Edits to a nanobody against Gar1

The starting design was a 121-residue nanobody that sat against strands and neighboring loops of Caldisphaera Gar1, a protein of the H/ACA RNA-protein complex, using all three CDRs and part of its framework. The structures and binding effects here were computed, so they are plausible estimates and not measurements.

Target: MYNKKGEVLLPVPSNKKLELLGKPRNIIFNYILVNIENKGLKLKINSNVYDSKFNLIGKISDIIGNVNKPYAVVKLSKDKINMNDVFFVEVKRYWNRYHKR

Starting nanobody: DVQLQESGGGSVQAGGSLTLSCTASGLTSNINYMGWYRQAPGKERELIATISDDRNPYYKDSVQGRFIITRDNTGDNTKSTVTLQMNRLKPEDTAVYYCNTFDAPPLRQTWGQGTRVTVSS

Numbering is sequential along each chain and follows no antibody scheme. The binder's Tyr33, Leu47, Tyr58 and Phe102 covered a hydrophobic surface formed by Gar1 Leu18, Leu20, Phe54, Val86 and Phe88. Binder Tyr33 and Tyr37 hydrogen-bonded to the target backbone at Leu20 and Ser52, while binder Glu44, Asp61 and Asp103 formed salt bridges with Gar1 Lys53, Lys23 and Arg93, respectively. Each step edited the parent, meaning the best design so far.

S29G, in CDR1, was predicted to diminish binding sharply and was dropped. Ser29 had made no lasting contact with Gar1, yet the glycine variant could not be placed reliably. The contacts did not explain this, though glycine may have loosened the loop.

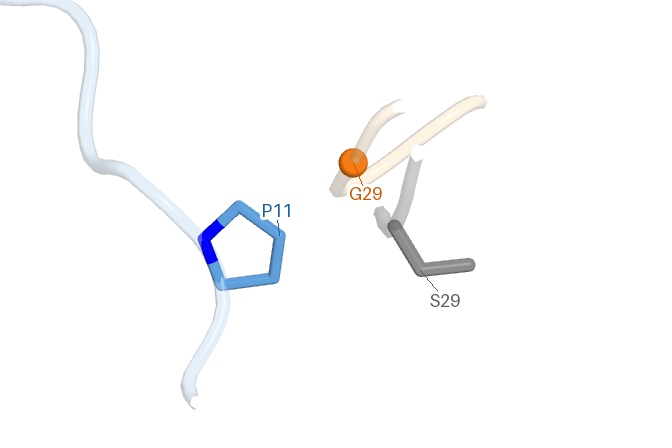
S29G laid onto the parent's pose near Gar1 Pro11, with the old side chain gray, the new residue orange and the target blue. Only one of the repeated predictions is pictured each time, with dashes for its possible hydrogen bonds; the text counts only contacts that most of the models share.

N32L, also in CDR1, was expected to give a much weaker binder. Asn32 had only grazed Gar1 Lys17 and Leu18, and with leucine no dependable complex emerged. The polar amide may have supported the loop or suited the nearby target backbone in a way leucine could not.

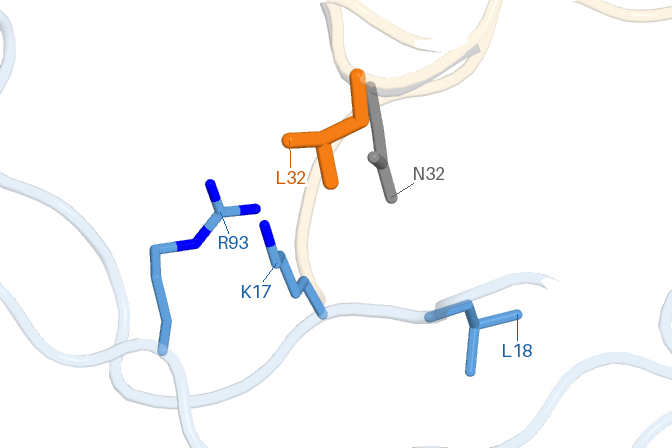
N32L laid onto the parent's pose, with Gar1 Lys17, Leu18 and Arg93.

With Y58R in CDR2, predicted binding was far weaker. The tyrosine ring had rested against Gar1 Leu20 and Val86, whereas the arginine variant had no well-defined position. A flexible, charged side chain was probably a poor cover for these hydrophobic residues.

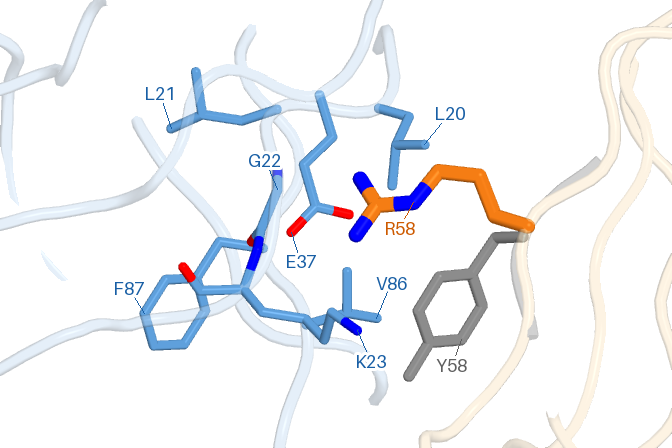
Y58R laid onto the parent's pose, with Gar1 residues including Leu20, Lys23 and Val86.

The CDR2 edit T50Y was predicted to diminish binding greatly. Thr50 had no consistent partner on Gar1, and tyrosine left the placement of the nanobody uncertain. One possible reason was that the large ring crowded the existing interface.

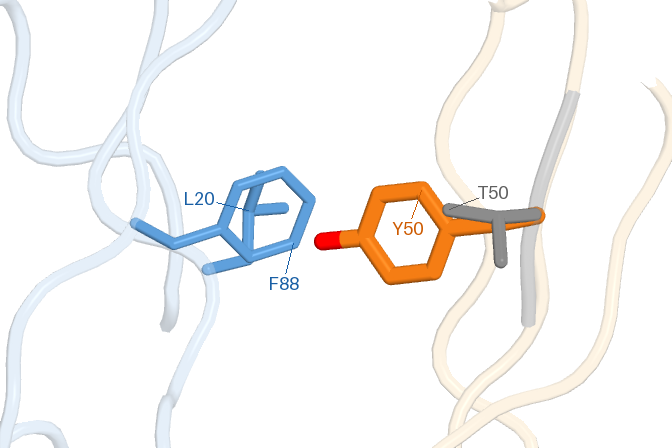
T50Y laid onto the parent's pose, with Gar1 Leu20 and Phe88.

Y58D was expected to make a far weaker binder, so the starting design remained the parent. Without the ring against Gar1 Leu20 and Val86, there was again no reliable complex. Since both charges fared badly here, lost hydrophobic packing was the likely common cause.

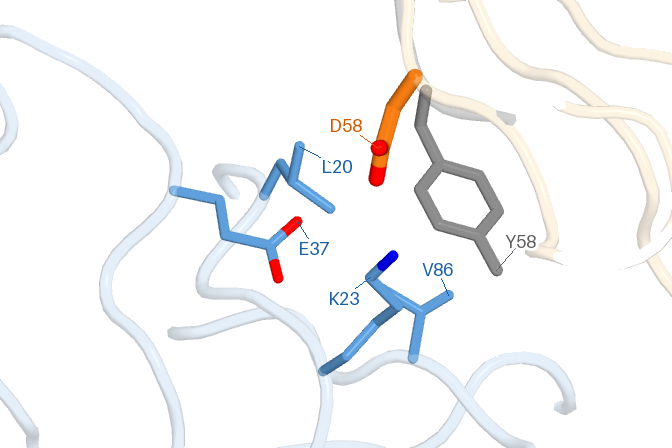
Y58D laid onto the parent's pose, with Gar1 Leu20, Lys23, Glu37 and Val86.

T28D, in CDR1, was predicted to boost binding, and this variant became the parent. Thr28 had brushed Gar1 Pro11. Asp28 held no lasting contact, and the nanobody shifted on the target. No direct interaction explained the gain, although negative charge may have suited a target rich in lysine and arginine.

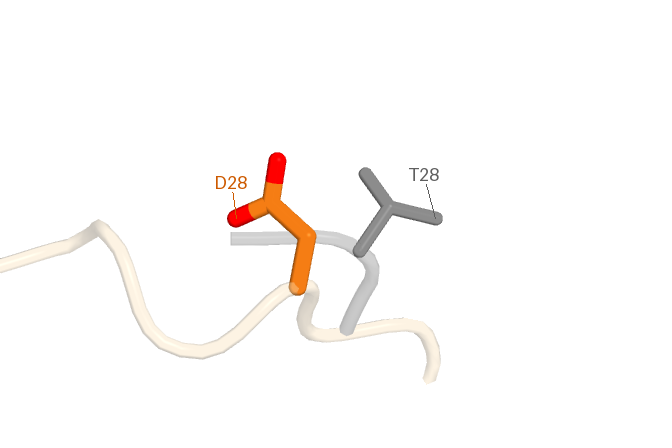
T28D with the old binder laid onto the new pose and no target residue close enough to draw.

Predicted binding was much weaker after Y33K in CDR1. In the parent, Tyr33 lay against Gar1 Glu19 and Phe88 and hydrogen-bonded to the backbone of Leu20. The lysine variant found no convincing fit, presumably because it could not supply both a flat packing surface and a well-placed hydroxyl.

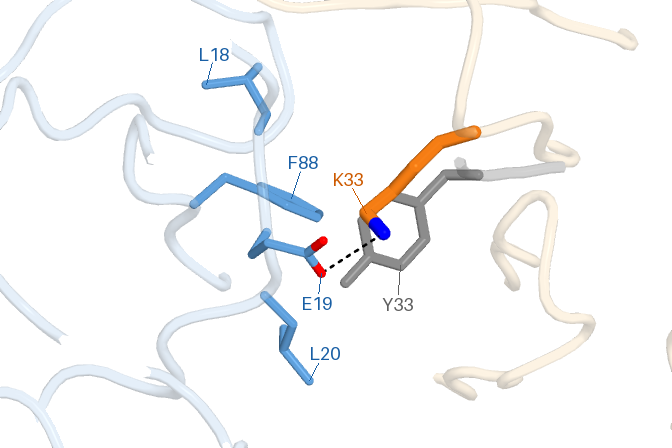
Y33K with Gar1 Leu18, Glu19, Leu20 and Phe88.

D103S, in CDR3, was predicted to diminish binding severely. Asp103 had contacted Gar1 Lys17, hydrogen-bonded to the Leu18 backbone and paired with Arg93. With serine the complex became uncertain, which suggested that this parent depended on the aspartate's charge or reach.

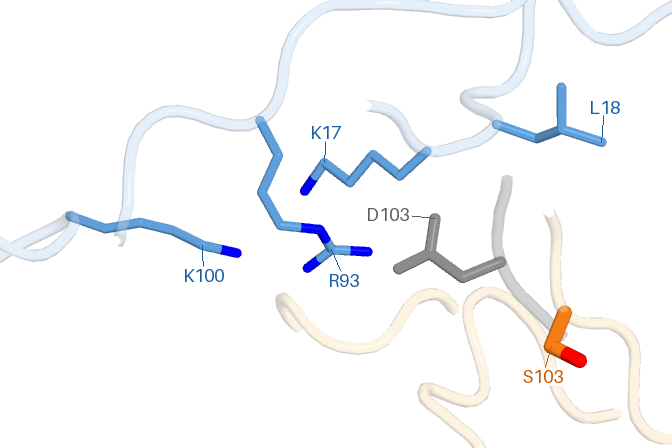
D103S with Gar1 Lys17, Leu18, Arg93 and Lys100.

The CDR3 variant F102G was expected to be a far weaker binder. Phe102 had nestled among Gar1 Leu18, Phe54 and Phe88, and without it no trustworthy arrangement appeared. Glycine probably left a gap in this hydrophobic cluster and may also have slackened the loop.

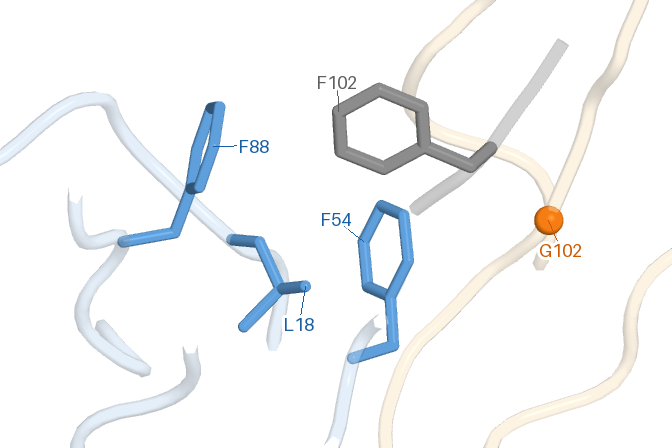
F102G with Gar1 Leu18, Phe54 and Phe88.

With N100Q in CDR3, predicted binding was weaker. Asparagine and glutamine both made only glancing contact with Gar1 Phe54, so the contacts did not account for the loss. The longer side chain may have fitted less well at the base of the loop.

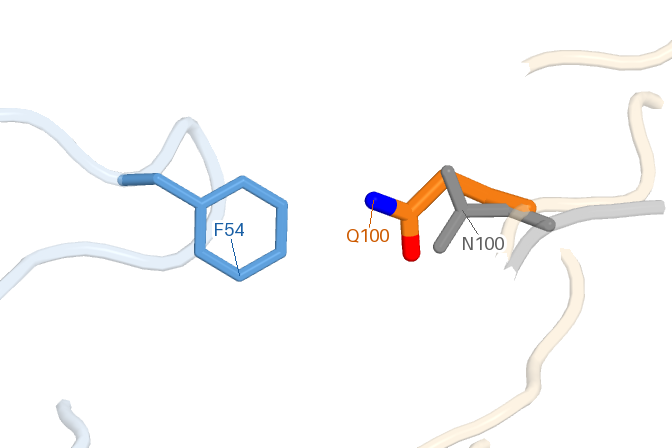
N100Q with Gar1 Phe54.

S29F was predicted to diminish binding, leaving the T28D design as the parent. Ser29 had lightly touched Gar1 Lys100 in that design, while phenylalanine found no regular partner. The edit seemingly added hydrophobic bulk where the target offered nothing to bury it.

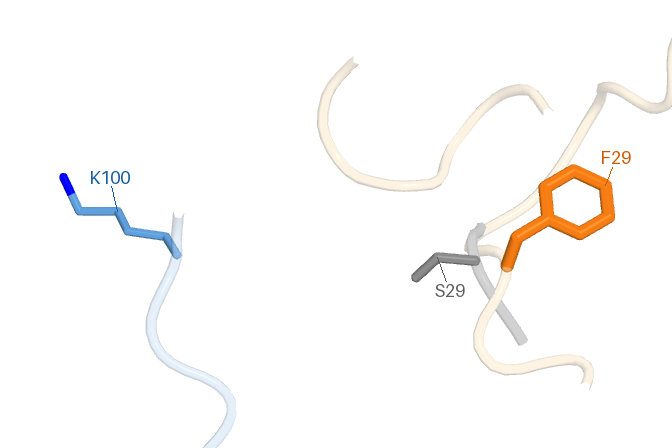
S29F with Gar1 Lys100.

P105D, in CDR3, was expected to give a stronger binder and was carried forward. Pro105 had leaned on Gar1 Leu18 and Tyr50, whereas Asp105 lay against Lys16 and the nanobody moved. Binder Asn32 gained packing with Gar1 Lys17, as did binder Tyr33 with Gar1 Leu18, while binder Phe102 lost contact with Gar1 Phe88. The target's Arg93 changed its salt-bridge partner from binder Asp103 to Asp53. An acid plausibly suited this lysine-rich stretch, but the benefit may have come from the wider rearrangement.

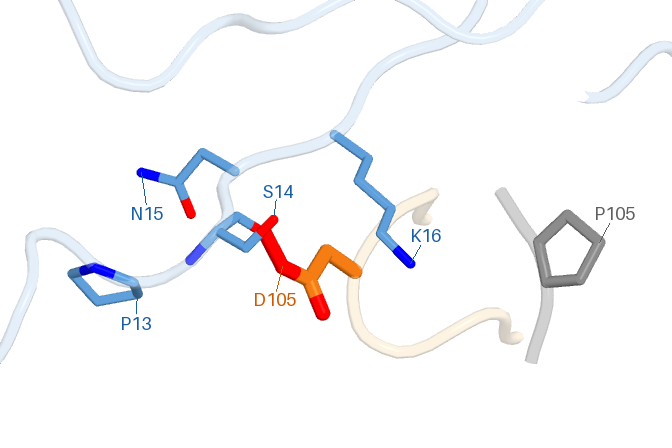
P105D with the old binder laid onto the new pose, beside Gar1 Pro13, Ser14, Asn15 and Lys16.

N30S, in CDR1, left predicted binding about the same and was not kept. Both side chains merely skimmed Gar1 Arg93, so there was apparently little to lose in exchanging one small polar residue for another.

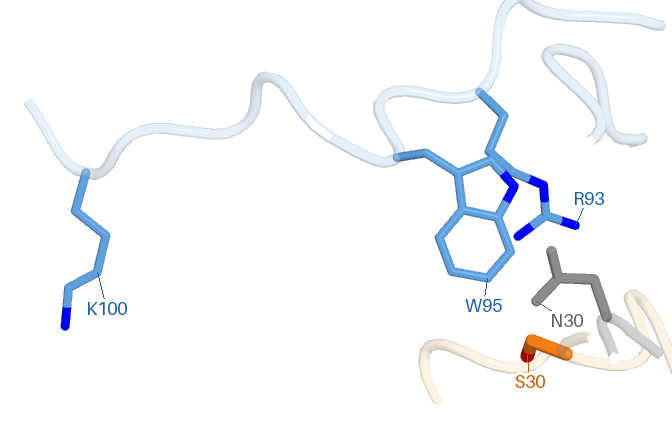
N30S with Gar1 Arg93, Trp95 and Lys100.

The S29R step was expected to make little difference to binding, and T28D/P105D stayed the parent. Ser29 had no stable contact there. Arginine just reached Gar1 Ser14, and binder Ala104 gained packing against Gar1 Leu18. Position 29 may have tolerated polar side chains better than glycine or an aromatic ring, although each edit was made on a different parent.

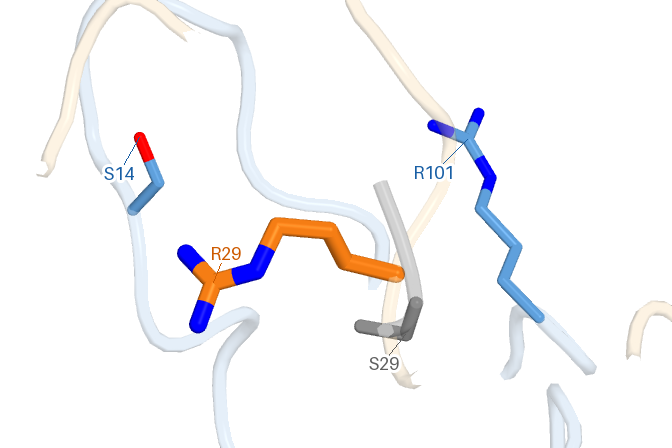
S29R with Gar1 Ser14 and Arg101.

Predicted binding was stronger with P106G in CDR3, and the edit was kept. Neither proline nor glycine consistently touched the target, and binder Asp105 lost its packing against Gar1 Lys16. The contacts therefore offered no explanation, but removing a rigid proline may have let the loop settle with less strain.

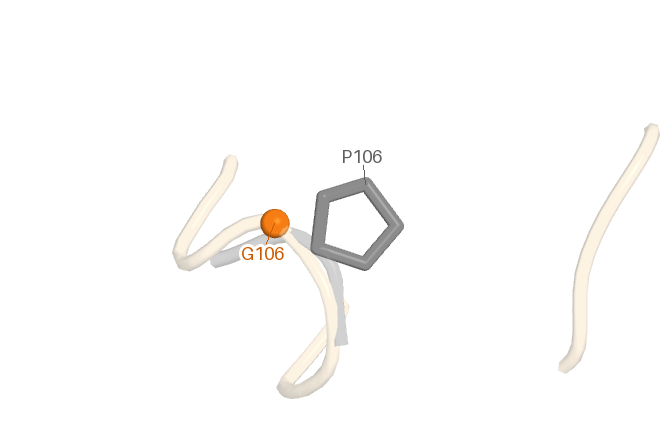
P106G, with no target residue close enough to draw.

F102M was predicted to diminish binding greatly and was discarded. Methionine retained the ring's contacts with Gar1 Leu18 and Phe54 and added Phe88, but the nanobody shifted. Binder Tyr33 lost its packing and backbone hydrogen bond with Gar1 Leu18, instead bonding to Glu19 and lying against Glu19 and Leu20. Binder Asn32 also came away from Gar1 Lys17. Together with F102G, this suggested that position 102 needed the shape of the ring as well as its hydrophobicity.

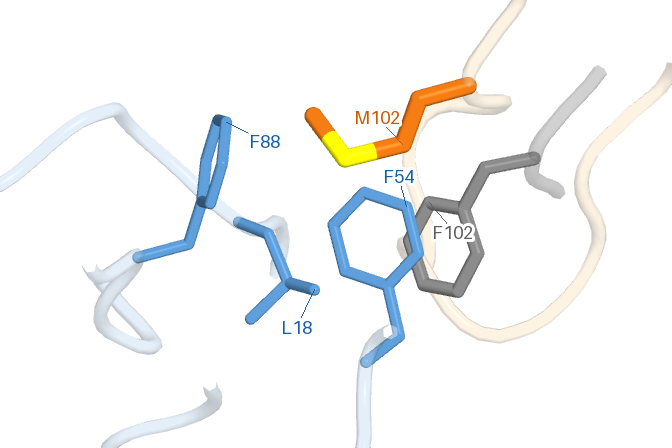
F102M with Gar1 Leu18, Phe54 and Phe88.

The best design was T28D/P105D/P106G, which had a confidently modelled interface and was expected to be a far stronger binder than the start.

Final nanobody: DVQLQESGGGSVQAGGSLTLSCTASGLDSNINYMGWYRQAPGKERELIATISDDRNPYYKDSVQGRFIITRDNTGDNTKSTVTLQMNRLKPEDTAVYYCNTFDADGLRQTWGQGTRVTVSS

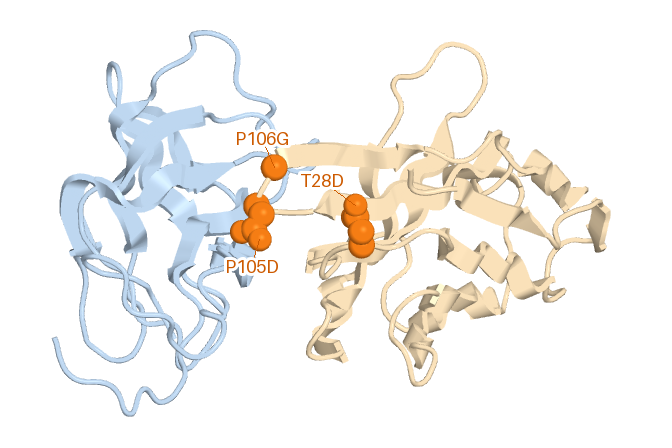
The final complex, with Gar1 pale blue, the nanobody pale orange and the side chains changed by T28D/P105D/P106G as orange spheres.

The predictions favored aromatic side chains over the hydrophobic surface of Gar1. In the final design, binder Tyr33 covered Gar1 Leu18, Phe54 and Phe88, binder Tyr58 covered Leu20 and Val86, and binder Phe102 met Leu18 and Phe54. Polar groups secured the target backbone, with binder Asn32 bonding to Gar1 Leu18, Tyr33 to Gar1 Leu18 and Leu20, and Asp105 to Gar1 Lys16. The binder's Tyr37, Leu47 and Gln109 extended the interface along Gar1 Ser52 to Phe54, and its Asp53, Asp54 and Asp61 paired with Gar1 Arg93, Lys17 and Lys23, though none of these positions was edited.

Around that core, the predictions favored aspartate at binder positions 28 and 105, glycine at 106, and keeping Asn100 and Asp103, although the latter was tested only before its salt bridge was lost. They argued against charged residues at 33 or 58, glycine or methionine at 102, leucine at 32, a bulky ring at 50, and glycine or phenylalanine at 29. The predicted gains all came from loop edits that left the aromatic residues intact.